A nanobody against the chi subunit of DNA polymerase III

The starting design was a nanobody that sat across a helix and neighbouring loops of the chi subunit of bacterial DNA polymerase III. All structures and changes in binding described here were computed, not measured.

Target: MVETMTEVIFVEVAASRMEMRACEIAEHTYAQGERLQIIAIDEEQAARLDDLLWTYKPDNFVPHGLWKSMDNESGQPVVITTRKERVPGIASLLTMDYCPVEMVQQFSKVIHVVVVDNQERLEASRRYWTLLKDAGFSLRHQKR

Starting nanobody: EVQLVESGGGLVQAGGSLRLSCVASGISSSINSMAWYRQPPGNERDWVATILGGHTDYADSVKGRFTVSRDNAKNTLYLQMNSLEPEDTATYYCWDMFRAIWGQGTLVTVSS

Modelled complex:
Amino acid sequence: MVETMTEVIFVEVAASRMEMRACEIAEHTYAQGERLQIIAIDEEQAARLDDLLWTYKPDNFVPHGLWKSMDNESGQPVVITTRKERVPGIASLLTMDYCPVEMVQQFSKVIHVVVVDNQERLEASRRYWTLLKDAGFSLRHQKR
Amino acid sequence: EVQLVESGGGLVQAGGSLRLSCVASGISSSINSMAWYRQPPGNERDWVATILGGHTDYADSVKGRFTVSRDNAKNTLYLQMNSLEPEDTATYYCWDMFRAIWGQGTLVTVSS
Repeated sequence: MVETMTEVIFVEVAASRMEMRACEIAEHTYAQGERLQIIAIDEEQAARLDDLLWTYKPDNFVPHGLWKSMDNESGQPVVITTRKERVPGIASLLTMDYCPVEMVQQFSKVIHVVVVDNQERLEASRRYWTLLKDAGFSLRHQKR
Repeated sequence: EVQLVESGGGLVQAGGSLRLSCVASGISSSINSMAWYRQPPGNERDWVATILGGHTDYADSVKGRFTVSRDNAKNTLYLQMNSLEPEDTATYYCWDMFRAIWGQGTLVTVSS
């Protein structure tokens, strides 16, 4: 029996707060001295998150970068990707999309954003919870 | 702007088959997490099937009869519907789970 060491955290958010919440999580992760991979749903969201992290707290900059190819990774503490491929050396994932079980298990910690003010998205997150629970992950739900 | 367009609906006799398509436009990356819903006449919209990364899931009422699949090269989601029953009559919608975008729907009518 293979036990998974990955903790998956479902964090509740209103749809309008998704990207700001991502910045808050990135700031917290950076403050703890940890690296974070953020998987954006598409290139447009990746660009928005990149811009938002520059302007999020002007007095408290979070170093970050977009990861577009294997030869451009610069070791930034927060790395934004659209590909569902783990950036080597990063143990924490924040996903703005749904990642396959096989990718989730590569991380020590995975944060999934649960949009609570849209019924279909909430139901989708519940189905994802069941998928991950059946795969043997340790799951935690966080309202804030 | 991302848009979803369903096609493939129509009139079919009970026991027949249809294949629905949902083409996504305005997307710069592949479609990853999608679902099919249906709205029977005069009723609420019901979940039919979901594709999440490489995993699929189905409502009990369609399990074994319907298959969801995806062609990322064409940004297209499919719903293969076999052994159709009159209770499957509905407008079928594809839904991009994370972007929260609905298609306009395609009508499927199953006659006895």

Numbering runs sequentially along each chain, not by an antibody scheme. The binder's Tyr37, Trp47, Trp95, Ala100 and Trp102 lay along the target helix bearing Glu120, Arg121 and Arg127. Binder residues Asn32, Ser33, Leu52 and Met97 gathered around the target's Tyr98, in a loop. Each trial was compared with the best design so far, called the reference.

Trial 1. With asparagine in place of the binder's Ser33, lysine in place of His55 and serine in place of Phe98, predicted binding improved greatly. In CDR1, Ser33 had only rested against the target's Tyr98; asparagine added hydrogen bonds to that backbone and to the target's Asp97. In CDR3, Phe98 had pressed against the same aspartate, whereas serine hydrogen-bonded to it. Lys55 kept histidine's contact with the target's Leu131. Polar partners probably suited the carboxylate better, outweighing a lost hydrogen bond from binder Asn32. This design became the reference.

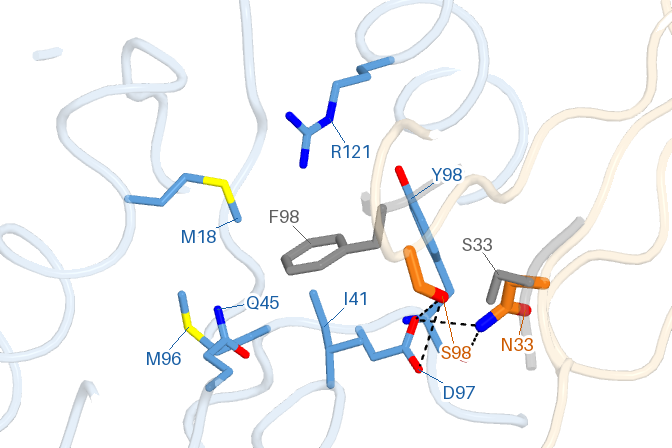
Ser98 and Asn33 near the target's Ile41, Asp97 and Tyr98, with old side chains gray, new ones orange and target residues blue. Here and below, any dashes link polar atoms that lie close in one sampled model; the text goes by what most predictions agree on, which may be fewer bonds.

Trial 2. Here is what threonine in place of Ser28, serine in place of Asn33 and isoleucine in place of Lys55 did: they lowered predicted affinity. Position 28 lost its hydrogen bond to the target's Glu44, and the shorter Ser33 lost those to the target's Asp97 and Tyr98. Ile55 still touched the target's Leu131, so the missing bonds were the likelier cause.

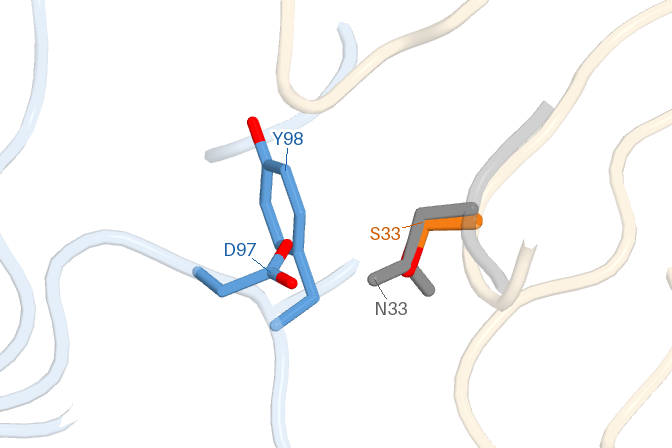
Serine in place of Asn33, beside the target's Asp97 and Tyr98.

Trial 3. Threonine in place of Ser29, aspartate in place of Gly53 and histidine in place of Ser98 were predicted to be strongly unfavorable. No reliable pose emerged. Both serines had made hydrogen bonds, to the target's Ile41 backbone and Asp97 respectively, and Gly53 had grazed the target's Tyr98. Any of the larger side chains might have crowded its site.

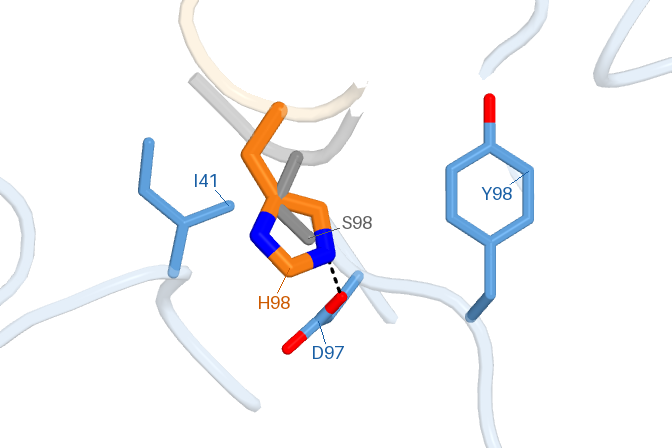
Histidine in place of Ser98, with the target's Ile41, Asp97 and Tyr98.

Trial 4. With glycine in place of Ser28, tyrosine in place of Asn33 and asparagine in place of Asp57, predicted binding deteriorated sharply. The binder could not be placed with confidence. Asp57 had scarcely met the target, so disrupting the hydrogen bonds of Ser28 and Asn33 seemed more consequential.

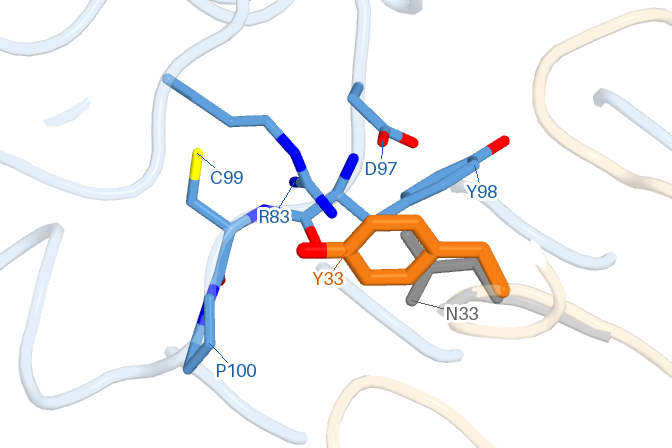
Tyrosine in place of Asn33, laid onto the reference pose near the target's Asp97 and Tyr98.

Trial 5. Tryptophan in place of Asn32, isoleucine in place of Asn33 and lysine in place of Thr50 lowered predicted affinity greatly, leaving the pose uncertain. Isoleucine's side chain could not hydrogen-bond as asparagine's had. Thr50 had brushed the target's Arg127, where lysine might have been repelled, and Asn32 the target's Lys84.

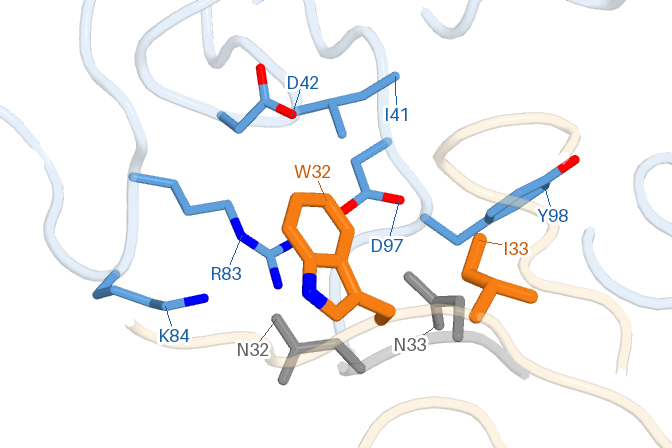
Ile33 and Trp32, laid onto the reference pose near the target's Lys84, Asp97 and Tyr98.

Trial 6. Glutamate in place of Trp95, lysine in place of Ser98 and valine in place of Arg99 were highly unfavorable in the prediction. No dependable complex resulted. These CDR3 substitutions traded a broad ring against the target's Glu120 for a like charge, and removed Arg99's salt bridge to the target's Asp42. Either could have been costly, as could the longer side chain at 98.

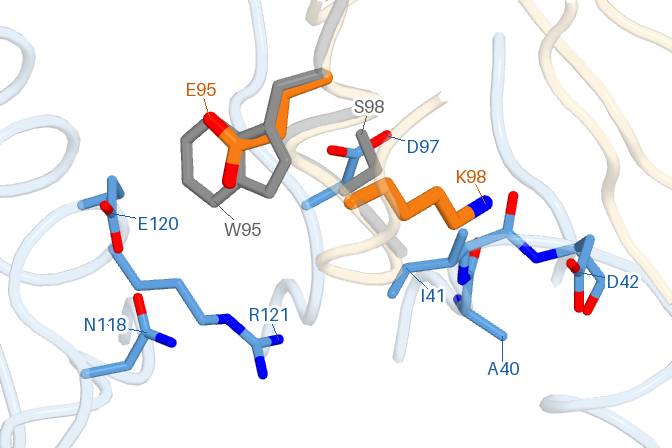
Lys98 and Glu95, laid onto the reference pose near the target's Asp97, Glu120 and Arg121.

Trial 7. With lysine in place of Ser28, glutamine in place of Leu52 and phenylalanine in place of Met97, modelled binding deteriorated greatly. The binder found no settled position. In CDR2, Leu52 had nestled against the target's Tyr98, Arg127 and Tyr128, a largely aromatic patch that polar glutamine probably suited less. Phenylalanine might also have fitted poorly where flexible Met97 had met the target's Ala124.

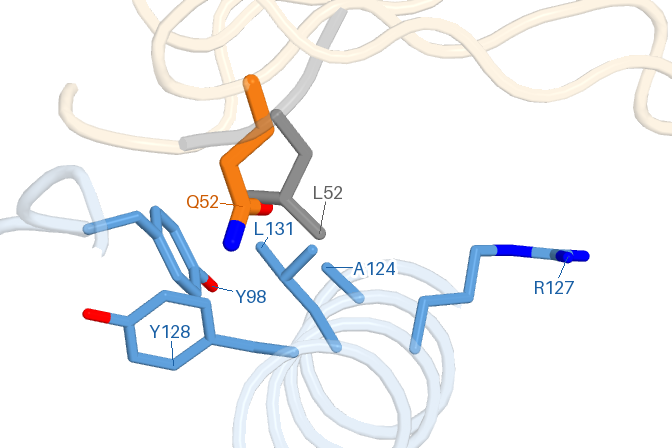
Glutamine in place of Leu52, laid onto the reference pose near the target's Tyr98, Arg127 and Tyr128.

Trial 8. Here is what alanine in place of Ser29, tyrosine in place of Lys55 and serine in place of Ala100 did: they raised predicted affinity. Ser100 kept alanine's contact with the target's Arg121 and added a hydrogen bond to the target's Asn118. Tyr55 offered the target's Leu131 a ring, plausibly a good partner for leucine. Ala29 gave up the bond to the target's Ile41 backbone. No substitution could be credited alone, and all were carried into the new reference.

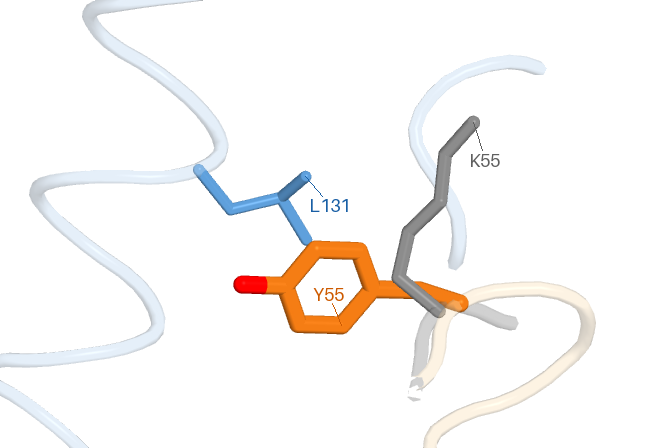
Tyrosine in place of Lys55, beside the target's Leu131.

Trial 9. Asparagine in place of Ser30, serine in place of Gly54 and glycine in place of Ser98 had essentially no predicted effect. The first two made only glancing contacts. Gly98 lost the bond to the target's Asp97 but kept a backbone hydrogen bond to the target's Arg121, suggesting that smallness mattered more here than the hydroxyl. The reference stayed.

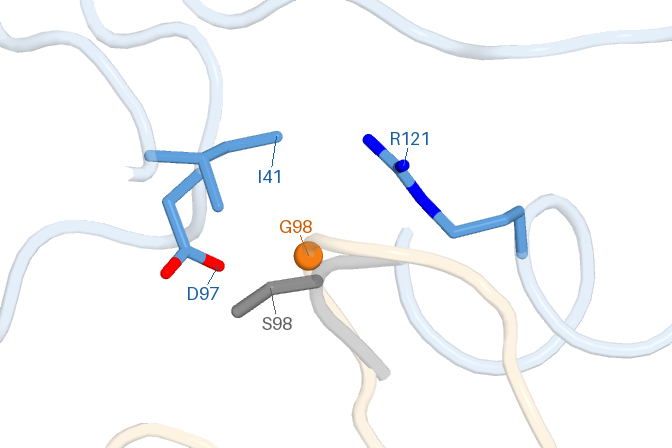
Glycine in place of Ser98, with the target's Ile41, Asp97 and Arg121.

Trial 10. With leucine in place of Ser28, serine in place of Asn33 and glutamine in place of Tyr55, predicted binding deteriorated. Position 28 shifted from the target's Asp42 to Glu44, and Gln55 touched the target's Val101 as well as Leu131. Ser33 again lacked asparagine's hydrogen bonds, the likeliest explanation.

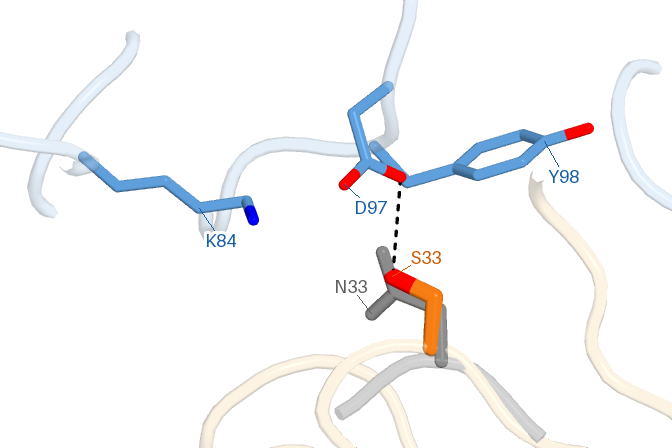
Serine in place of Asn33, near the target's Lys84, Asp97 and Tyr98.

Trial 11. Leucine in place of Ile27, phenylalanine in place of Tyr55 and arginine in place of Ser100 cut predicted affinity sharply. No trustworthy pose remained. The first two were conservative, but the third put a long, positive side chain where serine had sat against the target's Arg121, so crowding or repulsion was plausible.

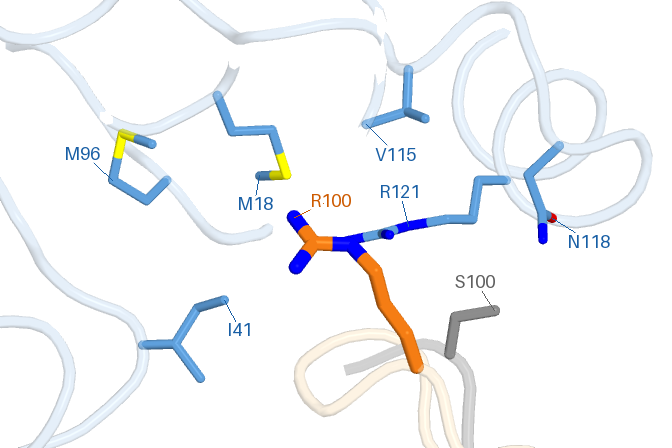
Arginine in place of Ser100, laid onto the reference pose near the target's Asn118 and Arg121.

Trial 12. Glutamine in place of Tyr55, arginine in place of Ser98 and glutamine in place of Arg99 were computed to be very unfavorable, with no convincing pose. Gln99 lacked the charge for a salt bridge to the target's Asp42, and Arg98 was probably too large for serine's site.

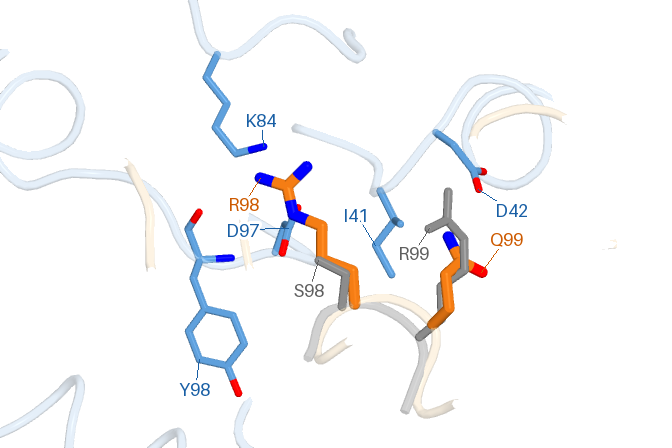
Arg98 and Gln99, laid onto the reference pose near the target's Ile41, Asp42 and Asp97.

Trial 13. With serine in place of Ile27, valine in place of Ser28 and aspartate in place of Asn33, predicted binding deteriorated greatly. Neither Ser27 nor Val28 held a steady contact. Asp33 formed a salt bridge with the target's Lys84 but sat close to the target's negative Asp97, without asparagine's hydrogen bonds. The binder's Arg99 also lost its salt bridge, so repulsion may have unsettled CDR3 too.

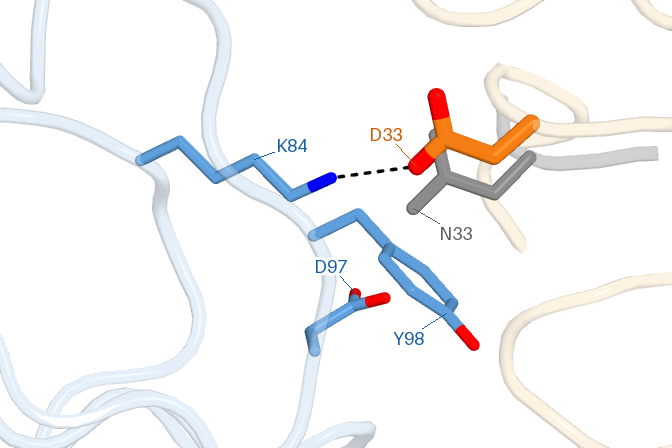
Aspartate in place of Asn33, with the target's Lys84, Asp97 and Tyr98.

Trial 14. Here is what aspartate in place of Asn33, tyrosine in place of Thr50 and glycine in place of Ser98 did: they lowered predicted affinity greatly. The pose was unresolved. Gly98 had been tolerated earlier, which pointed to the acid at 33 or added bulk near the target's Arg127.

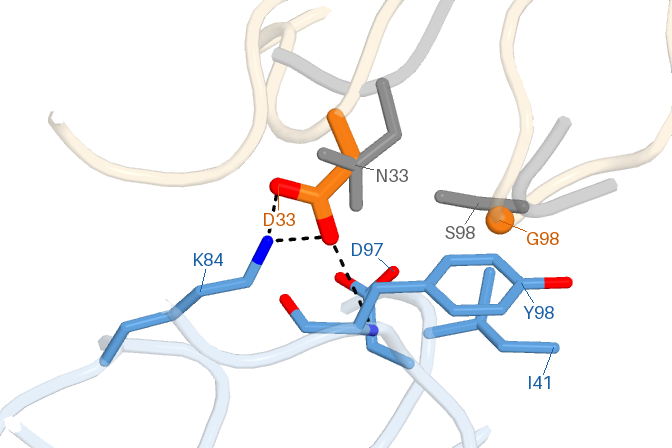
Asp33 and Gly98, with the target's Ile41, Lys84, Asp97 and Tyr98.

Trial 15. Tryptophan in place of Tyr55, methionine in place of Ser98 and tyrosine in place of Ser100 were predicted to be markedly unfavorable. Trp55 additionally reached the target's Arg127, and Tyr100 hydrogen-bonded to the target's Arg121. However, Met98 lost serine's hydrogen bonds, and Tyr100 lost the one to the target's Asn118. Extra packing apparently did not compensate.

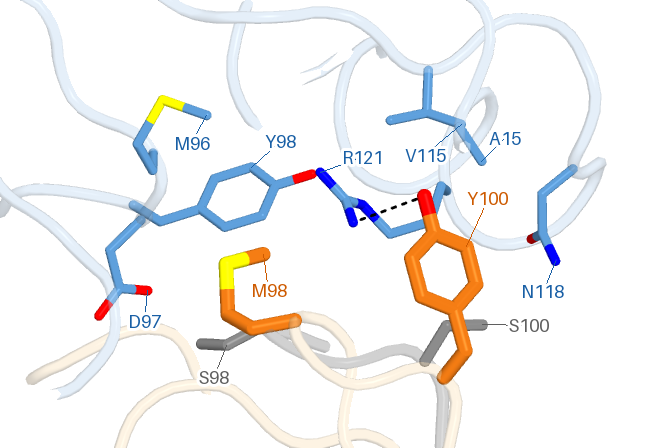
Met98 and Tyr100, near the target's Asp97, Tyr98, Asn118 and Arg121.

Trial 16. With serine in place of Asn33, arginine in place of Tyr55 and valine in place of Ser100, predicted binding deteriorated sharply. Arg55 still met the target's Leu131, but the hydrogen bonds from positions 33 and 100 vanished, along with Ser98's backbone bond to the target's Arg121. Those combined losses probably explained the drop.

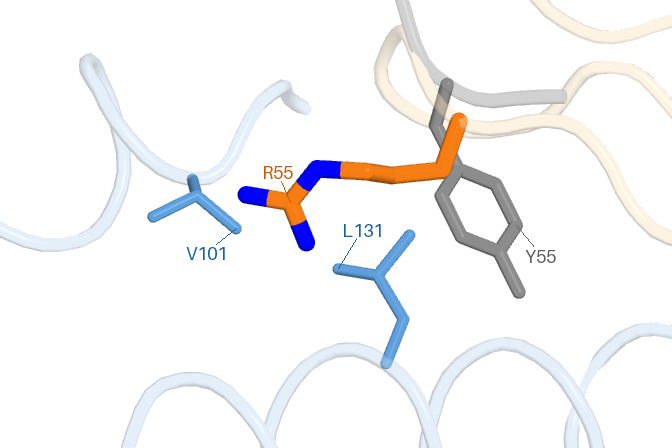
Arginine in place of Tyr55, near the target's Val101 and Leu131.

The best design came from trial 8, carrying Ala29, Asn33, Tyr55, Ser98 and Ser100. It had a confidently modelled interface and was predicted to bind far better than the start.

Final nanobody: EVQLVESGGGLVQAGGSLRLSCVASGISASINNMAWYRQPPGNERDWVATILGGYTDYADSVKGRFTVSRDNAKNTLYLQMNSLEPEDTATYYCWDMSRSIWGQGTLVTVSS

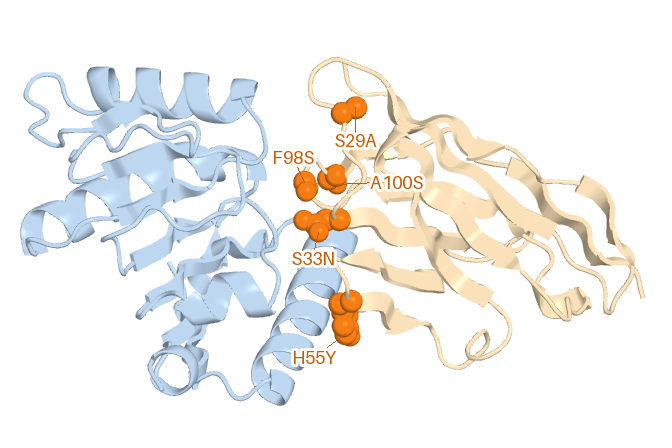
The final complex, with the target pale blue, the binder pale orange and side chains that differ from the start as orange spheres.

Substitutions always came in groups, so lessons about single positions remained inferences. The predictions favored asparagine at binder position 33, bonding to the target's Asp97 and Tyr98 backbone. They favored small CDR3 side chains: serine or glycine at 98, and serine at 100 beside the target's Asn118. The best design also kept Arg99 paired with the target's Asp42, Leu52 and Tyr55 against the target's Tyr98, Tyr128 and Leu131, and aromatic Tyr37, Trp47, Trp95 and Trp102 along the helix. The predictions argued against bulk at 98 or 100, acids facing the target's Asp97 or Glu120, and trading well-placed hydrogen bonds for extra packing.